Side-chain choices in a minibinder against ribosomal protein bS6

The site on small ribosomal subunit protein bS6 from Chitinophagaceae mixes greasy and aromatic side chains with charged ones and an open stretch of backbone. A binder has to cover the nonpolar surface without stranding polar groups away from water. All structures and binding changes here were predicted by computation, and none was checked by measurement.

Target sequence: MNNYELMVIFTPVLSEEDFKASQKKYEDFIAENGGGTVHSAPWGLKSLAYPIQKKTTGIYWILEYTGPSDLNEKLKIQLLRDEQVMRHMVTRLDKYAVEYNYKKRNGGFAVTEKTEG

Starting 67-residue binder: SKERKMLEAFAKRLQKLLKLPYGDKISVSVKVERDGKNLRLVIRWKGDMSPEDVEKFKKLRRDFINQ

Predicted starting complex, target first:
């Protein structure tokens, strides 16, 4: 049983109803395959610096979940077959990432940054 | 320290999340560095982006950090 994060960028032509249905579909799939949702973050529509499939916006969804190590192969197949999904990525979270996410949700703390390009 | 380890874990996650919409079009590196008494994230990117595209990248960065 490991901790993971799924990031999905859906096509921007997705209705709010279809966006919610897609979230439920993937959360149900995870639950049916021995996993569980920790936190669902439907970020919604965001501008893209580079077009994806000629779209300049995309609908972002970020899901923290748990599951057995073989869940992700099954989940990836579902995501790759989904025409509404423009991009996806699964990242394994170690205990420090899980703790960071928990603290951020439960009070937050300031993170300073510098960006160079 | 525990704080540094948490920030390093977030940095790895942030690097992947910032790169996702761009694929191979840009490279992104996120690292933890000391700034005086405090730790901060240093985000370095390379790629051919207009000033407008850079602002979209920076907005995405802020959204992930502040979620």
């Amino acid at each position: 049983m490991n901790n993971y994060e799924l990031m999905v960028i859906f096509t921007p032509v997705l209705s709010e109803e279809d966006f919610k249905a897609s979230q439920k579909k993937y959360e149900d799939f995870i639950a049916e395959n021995g996993g569980g949702t920790v936190h669902s973050a439907p970020w919604g529509l965001k501008s893209l610096a580079y077009p994806i499939q000629k779209k300049t916006t995309g609908i972002y969804w970020i899901l923290e979940y748990t599951g057995p190590s073989d869940l992700n192969e099954k989940l990836k197949i579902q995501l790759l077959r989904d025409e509404q999904v423009m991009r996806h990525m699964v990242t394994r979270l170690d205990k420090y990432a899980v703790e960071y996410n928990y603290k951020k949700r439960n009070g937050g703390f300031a993170v300073t940054e510098k960006t160079e390009g | 320290s525990k704080e540094r380890k948490m920030l390093e874990a977030f940095a790895k996650r942030l690097q992947k999340l910032l790169k996702l919409p761009y694929g191979d079009k840009i490279s992104v590196s996120v690292k933890v560095e000391r700034d005086g008494k405090n730790l901060r994230l240093v985000i370095r990117w390379k790629g051919d982006m207009s000033p407008e595209d850079v602002e979209k990248f920076k907005k995405l960065r802020r959204d992930f950090i502040n979620q």

The binder met the target mainly through two helices and its second strand. A script chose the substitutions, making each mutant from the running best.

Combining M6V, R13G, I26V and I65V gave a large loss of predicted affinity. Binder R13, in the first helix, had formed a salt bridge with target E5, hydrogen-bonded to N101 and leaned on L93, and glycine kept none of this. Binder V65 let go of target V111 and E113, V6 traded target K103 for Y100 and F109, and V26 settled against target Y50. Losing the arginine was a plausible cause, though not isolated.

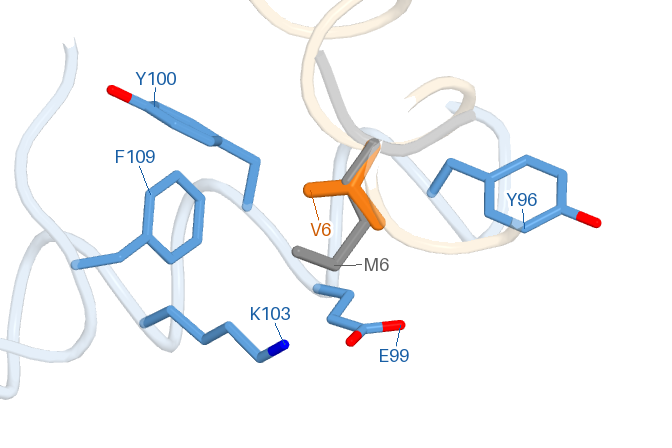
M6V, with the old side chain gray, the new one orange, and target Y96, E99, Y100, K103 and F109 blue. Each close-up shows one of several predicted models, with close polar atoms joined by dashes; the text goes by what most predictions agree on, which may be fewer bonds.

The mutant carrying K16R, L20I, P21E and K25E roughly matched the running best in predicted binding and was not kept. Binder R16 gained a salt bridge to target E5, E21 hydrogen-bonded to target Y60, and E25 to target Y50, while I20 retained leucine's neighbors. The new polar bonds may only have repaid the cost of shedding water.

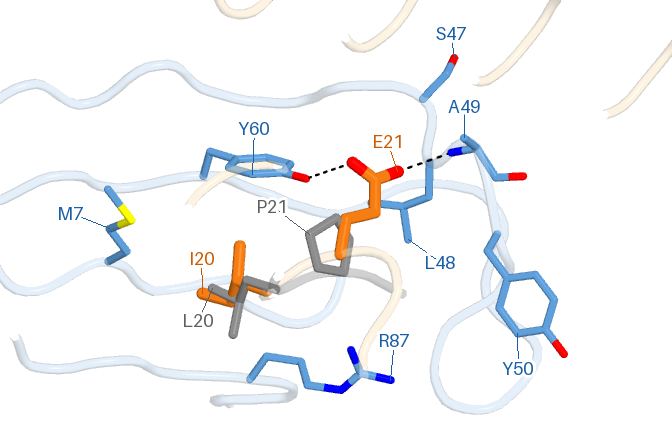
L20I and P21E near target M7, L48, A49, Y60 and R87.

The D53L mutant's affinity was estimated to be lower than that of the running best. In the binder's second helix, aspartate had touched target A49, and leucine reached Y50 as well. That added contact did not explain the loss.

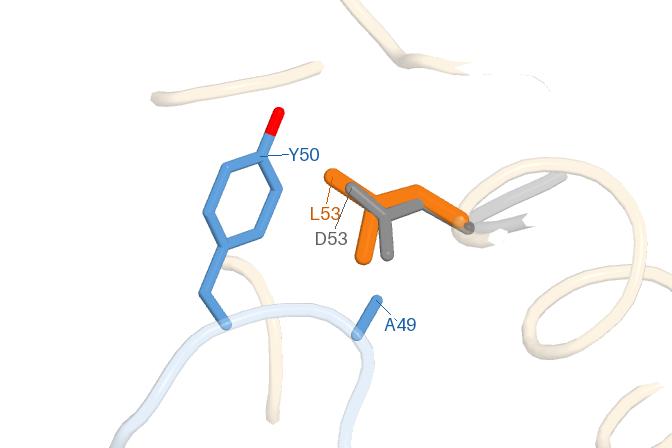
D53L beside target A49 and Y50.

L17I was predicted to destabilize binding. Both side chains reached from the first helix to target M7. Isoleucine branches next to the backbone, which may have suited this helical position less well.

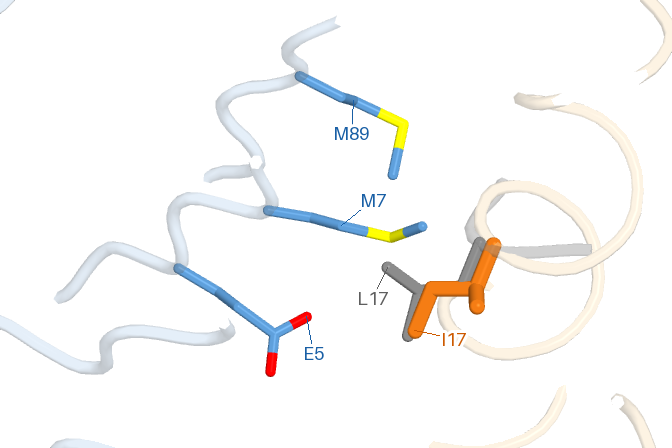
L17I with target E5, M7 and M89.

L41G brought a large drop in predicted affinity. This leucine in the binder's second strand had lain against target V111 and E113, its backbone hydrogen-bonded to those of T112 and K114. Glycine only grazed that segment. Its flexibility and lack of a side chain probably undid the local strand pairing.

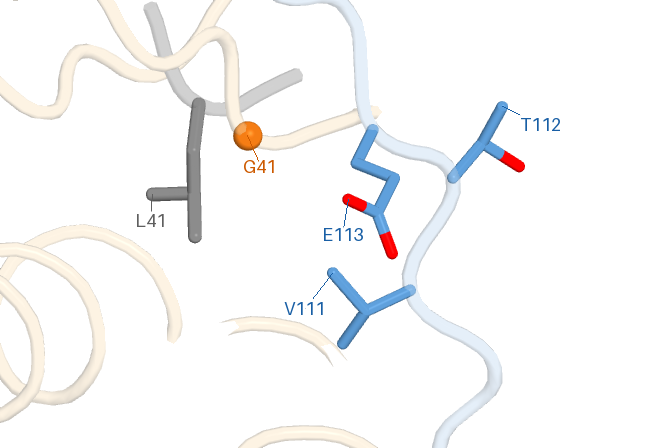
L41G alongside target V111, T112 and E113.

With Y22F, W45Y, M49F and D53V, the binder outperformed the running best in modelled binding, and all four were carried forward. Binder Y45 preserved the backbone pairing with target E116 and extended its packing from G117 to T115 and E116. Binder F22 stayed against target A49 and Y50, F49 stayed against that tyrosine, and V53 newly reached it. Closer packing may have helped, but no substitution could be credited alone.

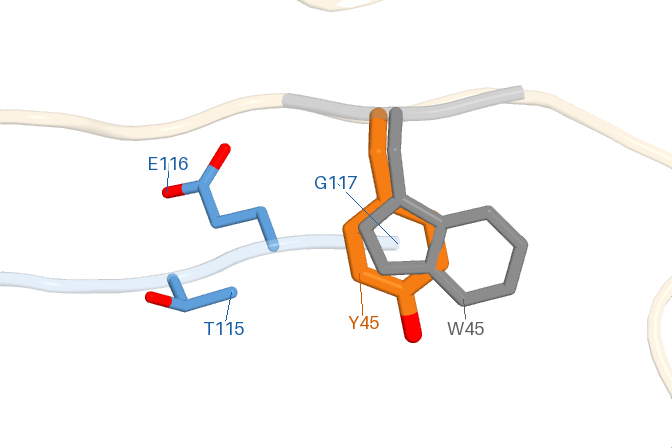
W45Y with target T115, E116 and G117.

The estimated affinity of A9V fell below that of the running best. Valine touched target Y96 and A97 as alanine had, while binder L20 lost its backbone hydrogen bond to target R87. Extra bulk where the first helix met a target helix may have nudged the binder out of place.

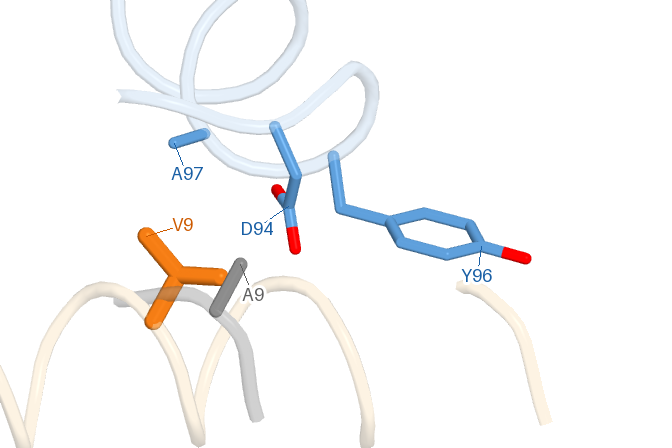
A9V facing target D94, Y96 and A97.

V53L was computed to be strongly destabilizing for binding. Leucine retained target A49 and Y50, but binder F49 lost hold of that tyrosine. Having now trailed both aspartate and valine, leucine seemed to have an unsuitable shape for this position.

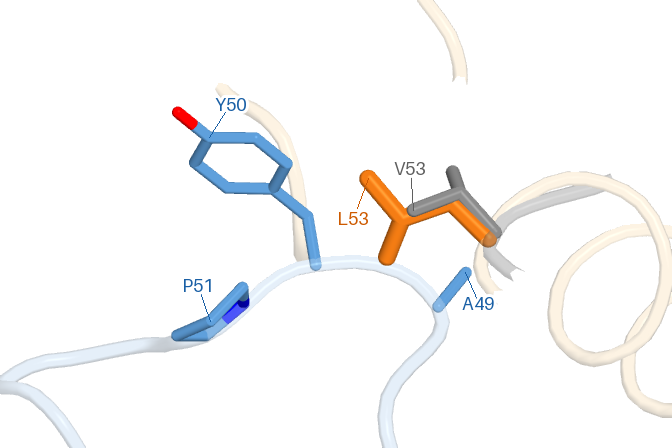
V53L near target A49, Y50 and P51.

F49T left predicted affinity about level and was not adopted. Threonine in this binder loop made no lasting target contact, but neighboring binder D48 took up packing and hydrogen bonding with target Y50, perhaps compensating for the missing ring.

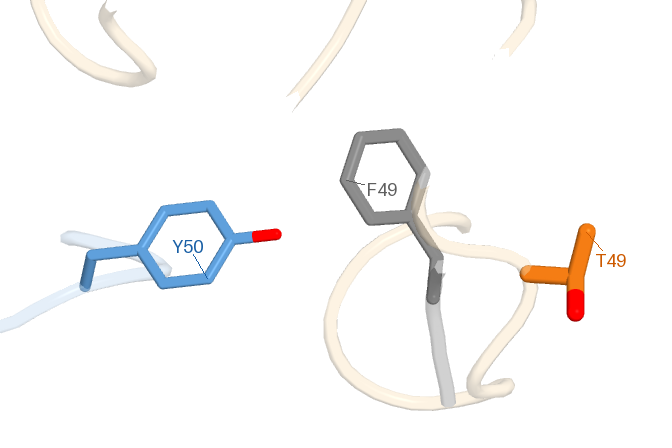
F49T beside target Y50.

The binder carrying L17F surpassed the running best in predicted binding and replaced it. Leucine had touched target M7 and M89, whereas phenylalanine spanned M7, W43, Y60 and I62. The ring probably filled a hydrophobic patch on the target's sheet that neither leucine nor isoleucine could cover.

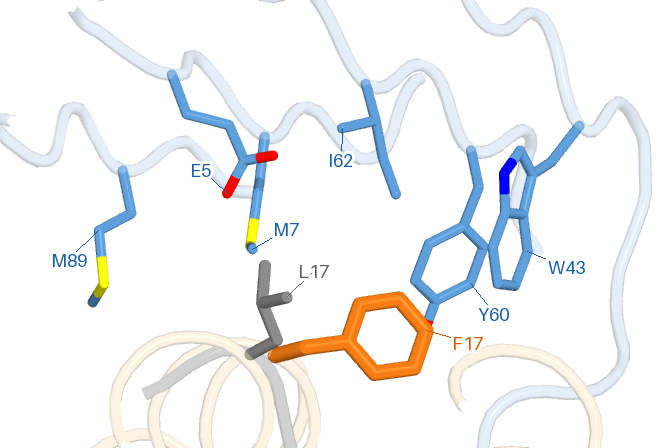
L17F among target M7, W43, Y60, I62 and M89.

On this new background, A9V had an estimated affinity far below that of the running best. Its partners remained target Y96 and A97, so the contacts did not explain the size of the drop, but the repeat suggested little room beyond a methyl group.

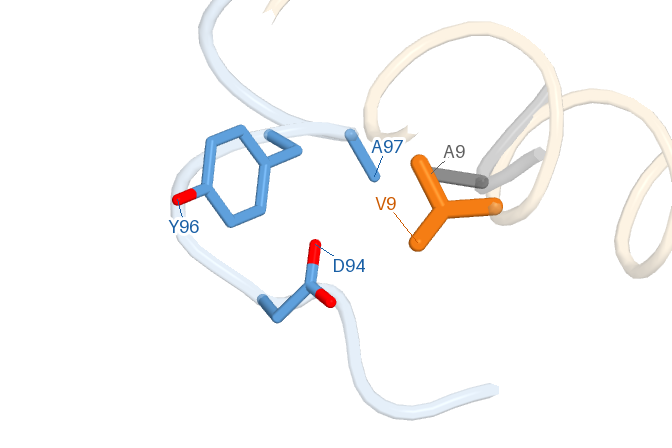
A9V with target D94, Y96 and A97.

I43M was predicted to weaken binding. Methionine preserved the backbone bonds to target K114 and E116 and the contact with T115. Elsewhere, binder L20 lost its bond to target R87. The local contacts offered no explanation, though isoleucine's preference for strands may have mattered.

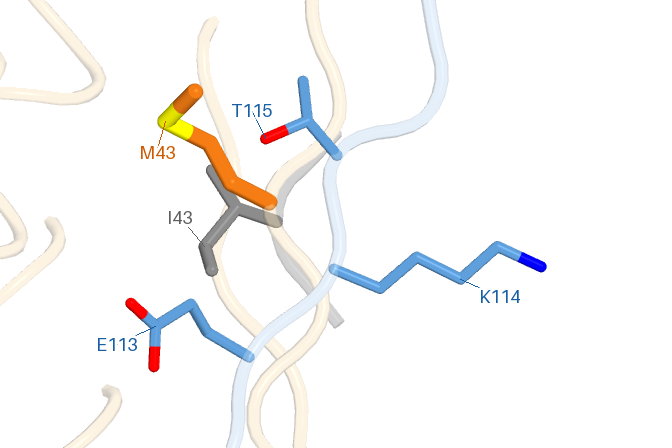
I43M alongside target E113, K114 and T115.

R13E produced a loss in predicted affinity. The salt bridge to target E5 became a close pairing of negative charges, and the hydrogen bond to target N101 vanished. New contacts with target M7 and Y100 apparently did not compensate. This single substitution supported a role for arginine's positive charge.

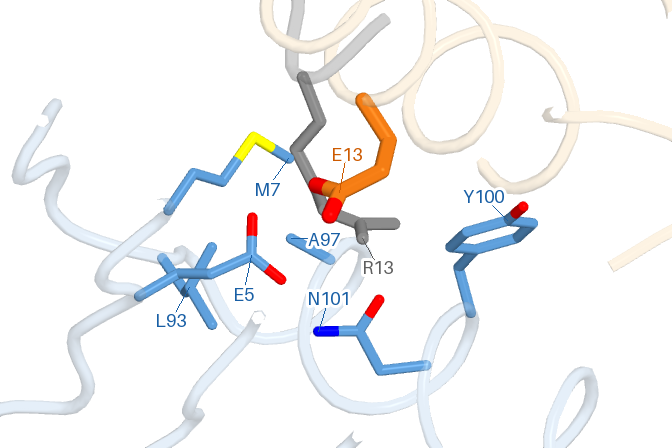
R13E near target E5, M7, L93, Y100 and N101.

A mutant bearing R13H, L20Y, F22Y and I65F fell far short of the running best in modelled binding. Binder H13 hydrogen-bonded to target E5 but lacked the salt bridge. Binder Y20 left target M7, I9 and R87 for H88 and M89, and F65 lost target V111. Binder Y22 added a hydrogen bond to the backbone of target A49. Any of those losses could have contributed.

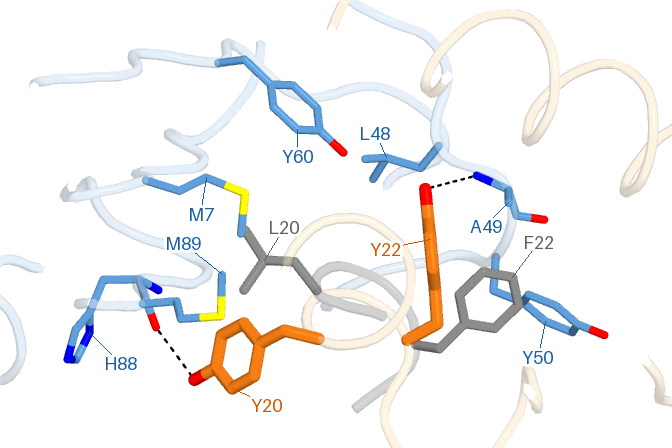
L20Y and F22Y with target M7, A49, Y50, H88 and M89.

The affinity of R44K was estimated to be close to that of the running best, so arginine stayed. Either residue formed a salt bridge from the binder's strand to target E116, suggesting that both ways of supplying the charge served.

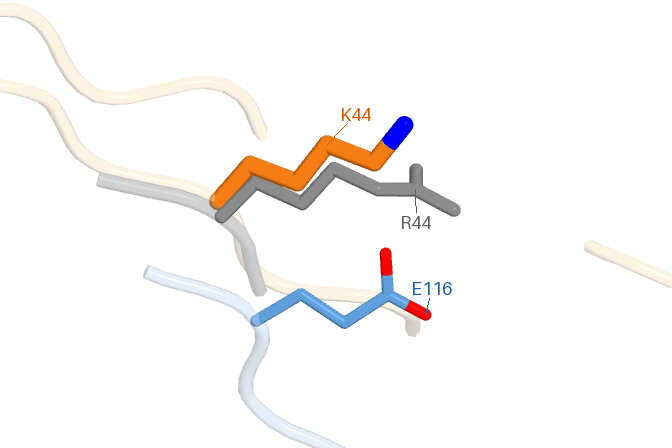
R44K beside target E116.

R61A was computed to stabilize binding and was carried forward. From the second helix, arginine had made a salt bridge to target E113 and a hydrogen bond to T115, while alanine made no persistent contact. However, binder I43 now reached target E113, and binder F57 and K58 met target T115. Removing a long, flexible side chain may have let these surfaces settle together.

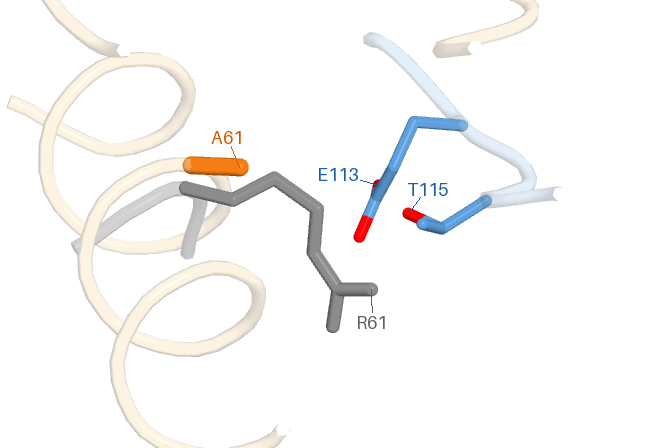
R61A near target E113 and T115.

Together, L7R, A9D, P21H and I43R caused a large loss of predicted affinity. Binder R7 lost leucine's contact with target V111, and D9 put a negative charge near target D94. Binder H21 gained hydrogen bonds to target A49, Y60 and R87, and R43 a salt bridge to target E113. Repulsion and lost packing may have outweighed these gains, but the effects were not separated.

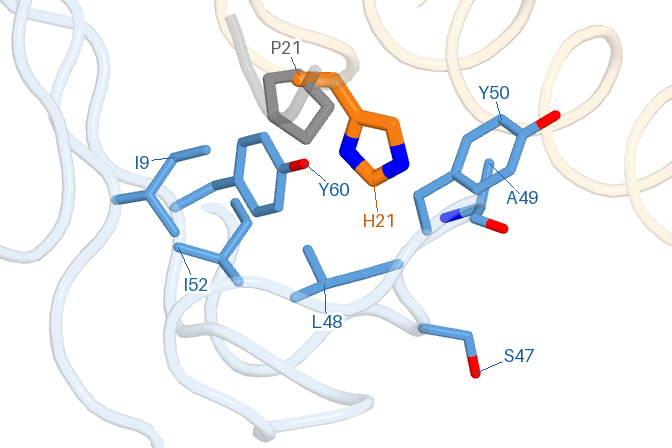
P21H among target I9, L48, A49 and Y60.

The overall best design carried L17F, Y22F, W45Y, M49F, D53V and R61A. It was predicted to bind far better than the start, with a confidently modelled interface.

Final sequence: SKERKMLEAFAKRLQKFLKLPFGDKISVSVKVERDGKNLRLVIRYKGDFSPEVVEKFKKLARDFINQ

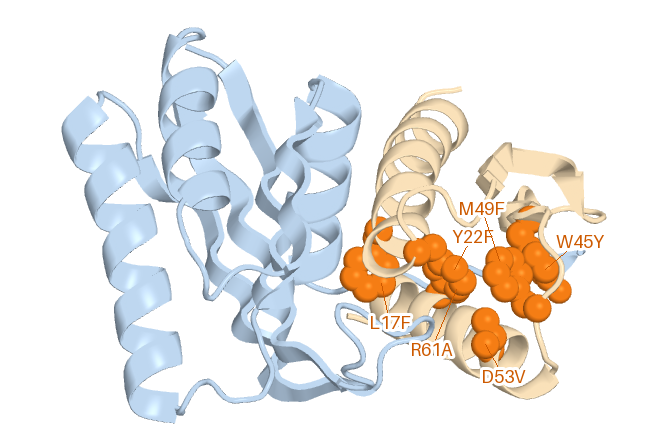
The final complex, with the target pale blue, the binder pale orange and side chains that differ from the start as orange spheres.

The predictions favored a first helix with phenylalanine at binder position 17 over target M7, W43, Y60 and I62, arginine at 13 opposite target E5, and a small alanine at 9. Binder L20 and F64 covered more of the same sheet. Along the binder's strand, they favored L41 and I43 pairing with the target's tail, accepted arginine or lysine at 44, and preferred alanine to arginine nearby at 61. Binder F22, Y45, F49 and V53 were favored as a group, although the ring at 49 was dispensable. On the binder, the predictions argued against glycine at 41, methionine at 43, leucine at 53, isoleucine at 17, added bulk at 9, and acidic side chains facing target E5 or, less certainly, D94.